Side-chain substitutions in a minibinder against an ABM domain-containing protein

The target was an ABM domain-containing protein from Bacteroidota.

Target sequence: MFVRLTFLTIQSKDAEKMKRIYIDKITPVVKAQKGNVGIRLLEPVKGENPEYVSLTEWQTAADAEAYEASGTYRQLVDSLKDMYTAKPVLKTYNVVESKVAITP

Starting binder sequence: GFKEDKEEAIKLLRAIAEKAKDPEFREELLARIEELEKLEDIEEIEESMMRAVAFIGRYFWDVDYEEFKKAMKVFERLRKRKEFLELLQ

The two are predicted to dock like this:
């Protein structure tokens, strides 16, 4: 499983609006993408972090790249651009899988 | 044909690179353009352009949305030409 983390620094005045847009508009669009496994927004714990994190899970890196190449990611991120206080940062990861069960 | 679409893609990507403020983004995009210029096969060109569109889409801070949409449209034309040529096989 391939994971994308987009770190978003959001103006305080826009935080509630951003969360509403994420839930109502961004989430259903991303869930409809081929190979999307999940999506969630992480809110910073008070006093610990400045960033929100948009977490998306994909069956493959290629699925995530197709999502980017379709223009869907850019359109969604651009819809929030007036709310950012700093340049968003994208980090990507592979999930280290649990060895719960392996059949021969 | 797809060679003219390739030349249009390179022109658009180069214009984006020249306007970019982030030197690391600019250098990476220029490297991708250089590799795209060397490709002659439609399948390789389409894949390279797909990767370039994905790449510039990550850098919305450095890439104007209208320019991104133009690059995406050229990629879509290349994809359609590739699919058409595959039907002729």
């Amino acid at each position: 499983m391939f994971v994308r983390l987009t770190f978003l620094t959001i103006q305080s005045k826009d935080a509630e609006k951003m969360k509403r847009i994420y839930i109502d508009k961004i989430t259903p669009v991303v869930k409809a993408q081929k190979g999307n496994v999940g999506i969630r927004l992480l809110e910073p714990v008070k006093g610990e972090n400045p960033e929100y994190v948009s977490l998306t899970e994909w069956q493959t890196a290629a699925d995530a790249e197709a999502y980017e190449a379709s223009g869907t990611y850019r359109q969604l991120v651009d819809s929030l651009k007036d709310m950012y206080t700093a340049k968003p940062v994208l980090k990507t990861y592979n999930v280290v899988e649990s060895k719960v069960a392996i059949t021969p | 044909g797809f060679k003219e679409d390739k030349e249009e893609a390179i022109k658009l990507l180069r214009a984006i690179a020249e306007k970019a403020k982030d030197p690391e983004f600019r250098e990476e995009l220029l490297a991708r353009i250089e590799e795209l210029e060397k490709l002659e096969d439609i399948e390789e060109i389409e894949e390279s352009m797909m990767r370039a569109v994905a790449f510039i889409g990550r850098y919305f801070w450095d890439v104007d949305y209208e320019e991104f949409k133009k690059a995406m449209k050229v990629f879509e034309r290349l994809r359609k030409r590739k699919e058409f040529l595959e039907l002729l096989q």

All structures and binding effects described here were computed rather than measured, and would need testing in the laboratory.

1. The first variant, Met50Trp/Phe68Trp, altered the binder's third and fourth helices. Met50 had rested against the target's Glu65 and Ala69, and Phe68 against its Gly71 and Arg74. Computed binding went down sharply from that of the starting design, which remained the running best. No reliable complex was modelled. The larger rings may have crowded the interface, but neither could be blamed individually.

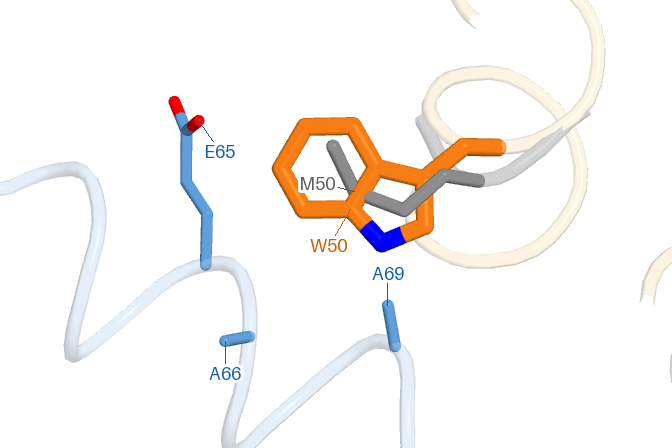
Met50Trp near target Glu65, Ala66 and Ala69, with the old side chain gray, the new one orange and target residues blue. Dashes in these pictures mark polar contacts in a single prediction; the text counts only contacts that most of the models share.

2. Phe68Ile/Phe75Leu removed the ring lying against target Gly71 and Arg74, along with another in the fourth helix that only grazed target Ala69. The pair was predicted to impair binding severely and was dropped. The binder's placement became uncertain, perhaps through lost contact with the target or looser packing within the binder itself.

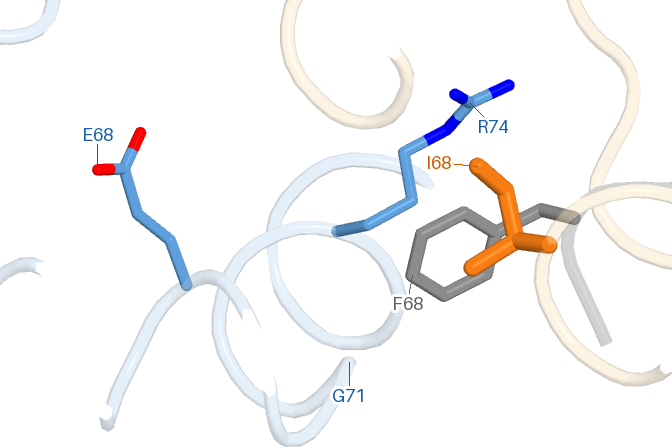
Phe68Ile near target Glu68, Gly71 and Arg74.

3. Phe60Arg/Phe75Val changed a binder loop residue nestled among target Arg74, Val77, Tyr84 and Pro88, together with the lightly engaged Phe75. These substitutions were expected to hurt badly and were discarded. No dependable arrangement emerged. A positive charge plausibly suited this largely nonpolar patch poorly, especially beside Arg74, although Val75 could also have contributed.

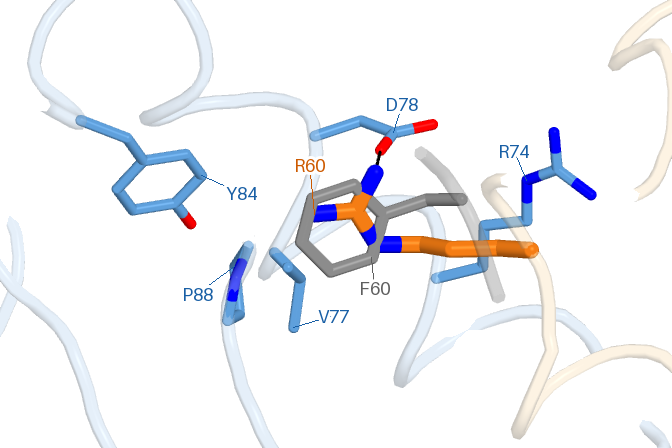
Phe60Arg near target Arg74, Val77, Asp78, Tyr84 and Pro88.

4. Met50Glu placed an acid where methionine had covered target Glu65 and Ala69. Computed binding fell steeply, leaving the running best unchanged. The model could not settle on a complex, probably because a carboxylate would repel Glu65 and make a poor partner for the methyl group of Ala69.

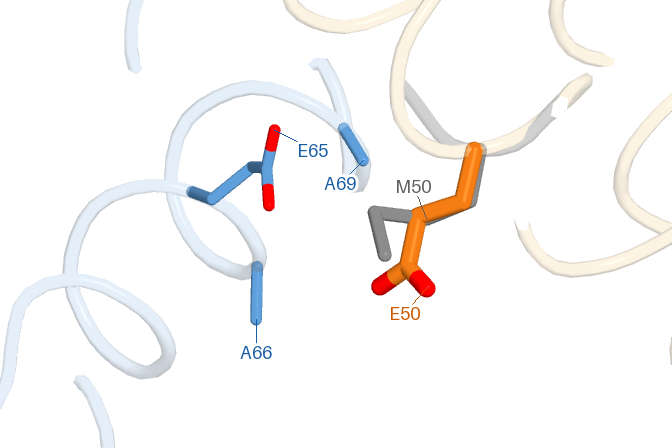
Met50Glu laid onto the earlier design's pose, near target Glu65, Ala66 and Ala69.

5. Val63Ile lengthened a binder loop residue that formed a backbone hydrogen bond to target Arg74. It was predicted to impair binding greatly and was not kept. No trustworthy structure was available to explain why one extra carbon mattered so much.

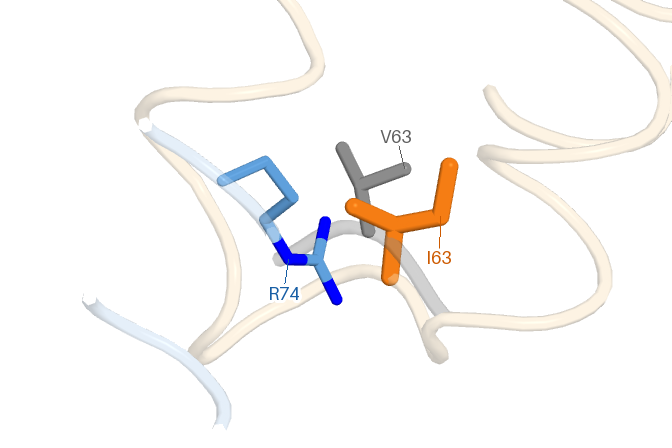
Val63Ile near target Arg74.

6. Phe68Trp, now alone, enlarged the ring facing target Gly71 and Arg74. Computed binding went down, and phenylalanine stayed. Tryptophan reached the same partners, but the binder's Val53 and Ala54 lost contact with target Ala69, suggesting that the extra bulk had nudged the third helix away. The milder loss than in variant 1 implied that Met50Trp had added to the damage there.

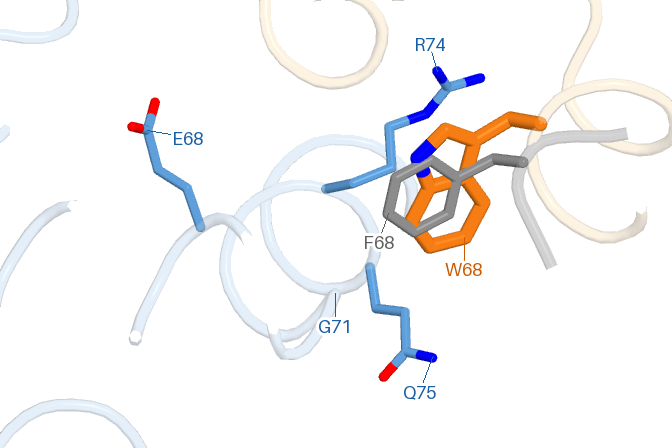
Phe68Trp near target Glu68, Gly71, Arg74 and Gln75.

7. Met50Ile/Tyr65Phe put a branched side chain in place of the methionine against target Glu65 and Ala69, and removed the hydroxyl from a fourth-helix tyrosine lying along target Arg74. The combination was expected to hurt considerably and was set aside. The binding geometry was left unresolved. Either methionine's flexibility or tyrosine's hydroxyl might have been missed.

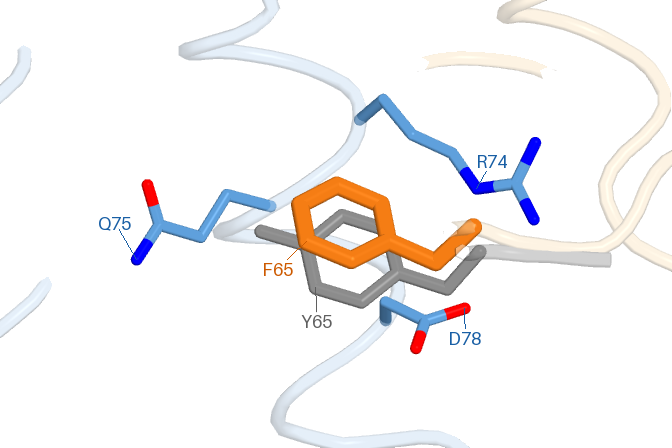
Tyr65Phe near target Arg74, Gln75 and Asp78.

8. Gly57Ala added a methyl group in the binder's third helix, where glycine had only brushed target Tyr73 and Arg74. Computed binding went up, and this variant became the running best. Ala57 now met target Glu68, while binder Ala54 gained contact with target Glu65. The methyl probably filled a small gap, and alanine's greater preference for helices may have steadied this segment.

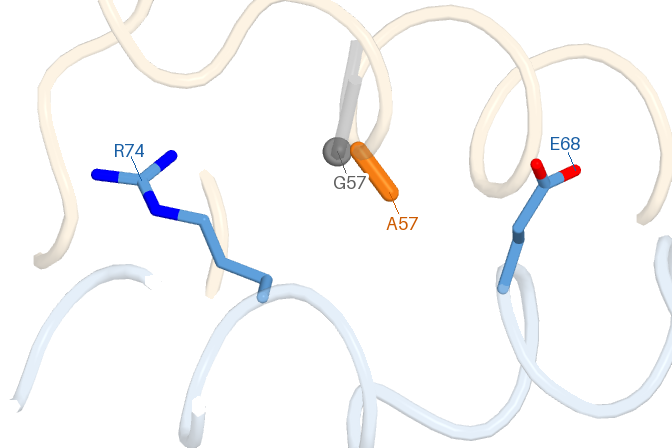
Gly57Ala near target Glu68 and Arg74.

9. Arg51Lys, made on the new running best, exchanged a third-helix residue that both leaned on target Glu65 and formed a salt bridge with it. Computed binding was essentially unchanged, and arginine was retained. Lysine preserved the salt bridge without the close packing, suggesting that charge mattered more than shape here.

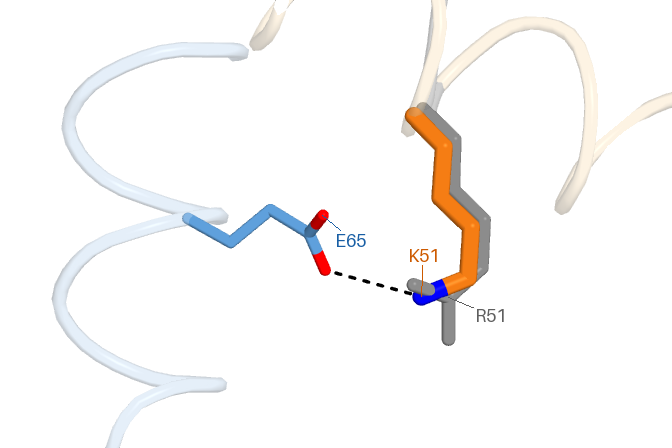
Arg51Lys near target Glu65.

10. Ala54Arg introduced a long, positive side chain where the binder's third helix sat against target Glu65, Glu68 and Ala69. A severe impairment of binding was predicted, so alanine stayed. No credible complex formed in the model. Although the nearby acids offered complementary charge, there was probably too little room for arginine.

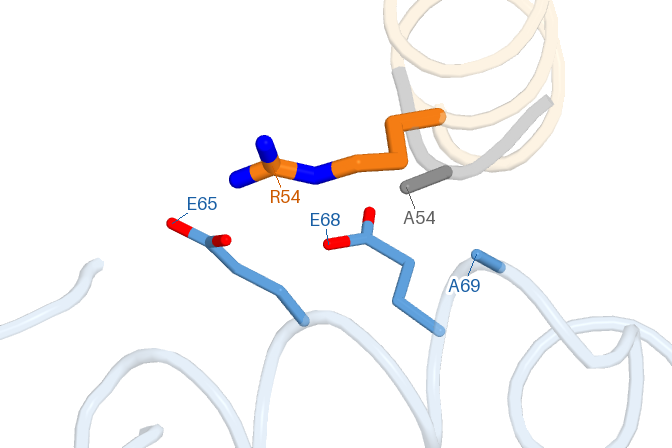
Ala54Arg near target Glu65, Glu68 and Ala69.

11. Arg58Met neutralized a third-helix residue that had lain against target Glu68 and Leu90 and formed a salt bridge with the former. Computed binding dropped sharply, and the substitution was abandoned. The binder had no well-defined position on the target. Methionine could imitate arginine's nonpolar stem but not its charge, so the lost salt bridge was the likely cause.

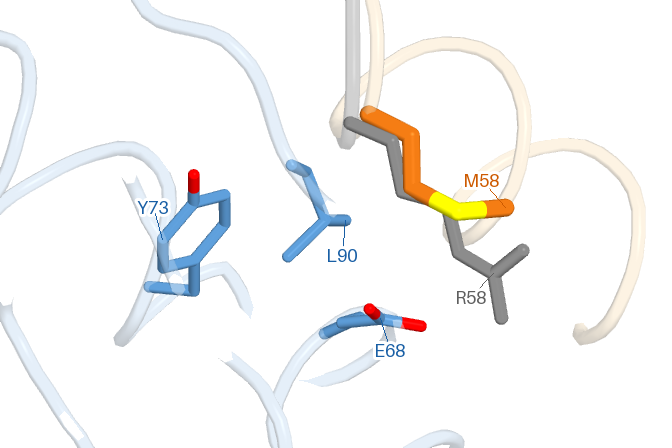
Arg58Met laid onto the earlier design's pose, near target Glu68, Tyr73 and Leu90.

12. Val63Ile was tried again, this time with Ala57 present, at the loop position whose backbone bonded to target Arg74. It was expected to hurt, though less drastically than before, and valine was kept. The hydrogen bond survived, so the contacts did not explain the loss.

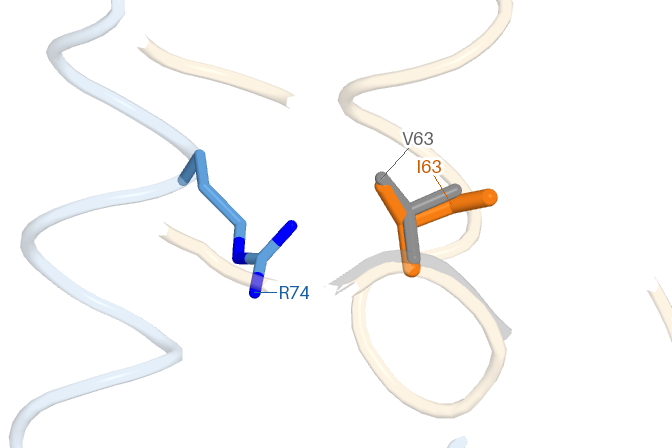
Val63Ile near target Arg74.

13. Ala54Ile put a bulkier nonpolar group at the position touching target Glu65, Glu68 and Ala69. Computed binding went far down, and the running best stood. Isoleucine kept those partners, but the surroundings shifted. Binder Ala57 moved from target Glu68 to Arg74, Val53 lost target Ala69, and Arg51 no longer pressed against target Glu65. New contacts, from binder Phe60 to target Lys81 and binder Met72 to target Ala69, evidently did not compensate. Together with Ala54Arg, this pointed to a size limit at position 54.

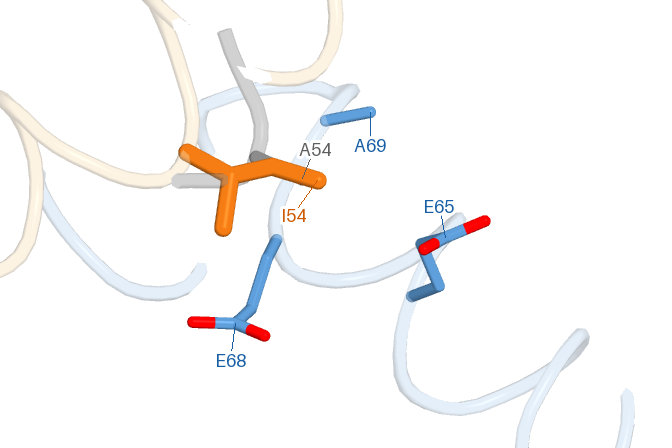
Ala54Ile near target Glu65, Glu68 and Ala69.

14. Phe60Trp/Glu76Gln enlarged the loop ring seated among target Arg74, Val77, Tyr84 and Pro88, and neutralized a fourth-helix residue with no lasting target contact. The pair was predicted to improve binding, and both substitutions passed into the new running best. Trp60 kept the old partners and extended to target Tyr73 and Lys81, while Gln76 just skimmed target Ala69. Fuller coverage of the patch by the indole ring was a plausible explanation, but neither substitution was tested alone.

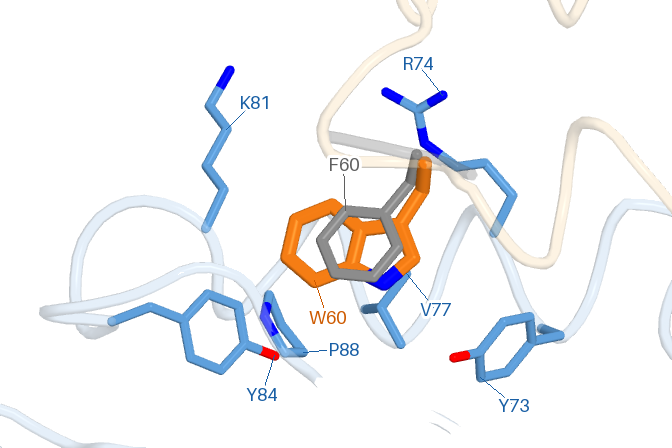
Phe60Trp near target Tyr73, Arg74, Val77, Lys81, Tyr84 and Pro88.

15. Arg51Lys/Tyr65Lys changed the binder's salt-bridge partner for target Glu65 and the tyrosine that by now rested on both target Arg74 and Asp78. Computed binding went down, and neither was adopted. Lys51 maintained the salt bridge, but Lys65 made only faint contact with the tyrosine's partners. Given variant 9, the missing ring was the likelier cause.

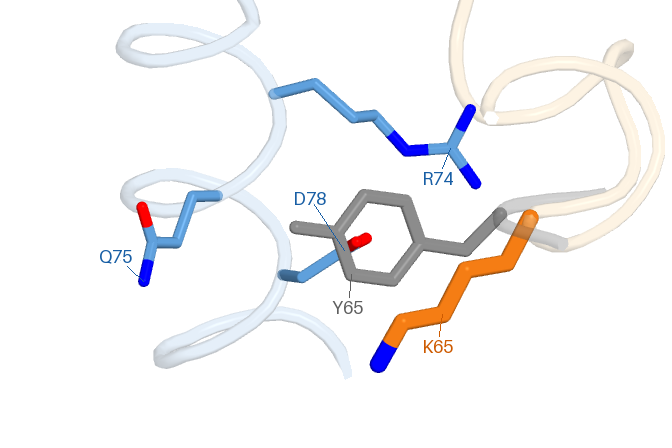
Tyr65Lys near target Arg74, Gln75 and Asp78.

16. Arg51Lys was then made alone on the same running best, again replacing the arginine paired with target Glu65. It was expected neither to help nor to hurt appreciably, and arginine remained. The salt bridge persisted, supporting the inference that Tyr65Lys had caused the preceding loss.

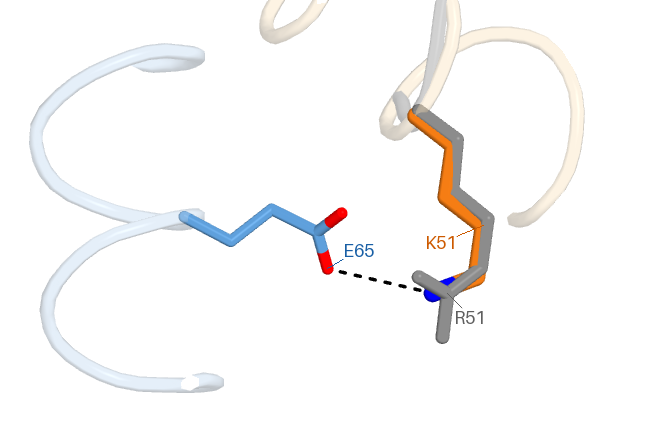
Arg51Lys near target Glu65.

17. Ala31Gly/Tyr65Lys combined a second-helix position that had no stable target contact with the tyrosine against target Arg74 and Asp78. The variant was predicted to impair binding and was not carried forward. Gly31 stayed off the interface, and Lys65 again scarcely reached either target residue. Glycine might have weakened its helix, but the recurring loss suggested that a flat ring suited this surface better than a flexible, positive chain.

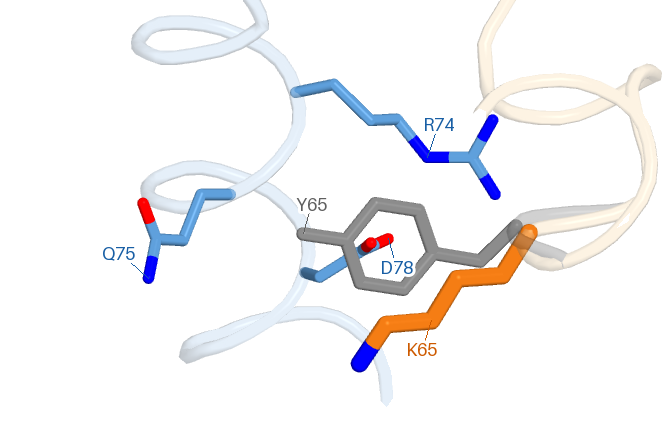
Tyr65Lys near target Arg74, Gln75 and Asp78.

The best design overall was variant 14, which carried Gly57Ala/Phe60Trp/Glu76Gln. Its complex was modelled with confidence, and its computed binding was far above that of the starting design.

Final binder sequence: GFKEDKEEAIKLLRAIAEKAKDPEFREELLARIEELEKLEDIEEIEESMMRAVAFIARYWWDVDYEEFKKAMKVFQRLRKRKEFLELLQ

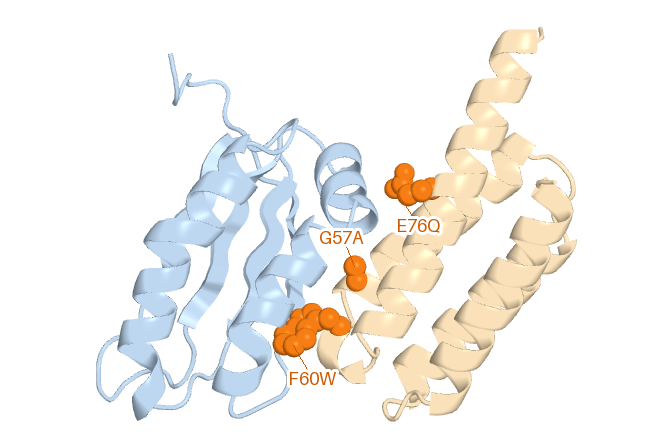
The whole final complex, with the target pale blue, the binder pale orange and side chains that differ from the start shown as orange spheres.

Against the target's Glu65, Glu68 and Ala69, the predictions favored a closely fitting binder helix with methionine at position 50 and small alanines at 54 and 57. Positive side chains complemented the acids: arginine or lysine at 51 for Glu65, and arginine at 58 for Glu68. They disfavored an acid at 50, bulk at 54 and loss of the charge at 58.

Around the target's Arg74, Val77, Tyr84 and Pro88, the predictions favored aromatic side chains: tryptophan at binder position 60 (tested only with Gln76), tyrosine at 65 and phenylalanine at 68. Valine was preferred to isoleucine at 63, where the backbone bonded to Arg74. Lysine at 65 and tryptophan at 68 were disfavored, as were the paired substitutions that removed Phe75. The modelled interface also relied on binder Val53 against target Ala69, Trp61 against target Tyr84, Ala86, Lys87 and Pro88, and salt bridges from Asp22 and Asp62 to target Lys87, although no alternatives were tried at those positions.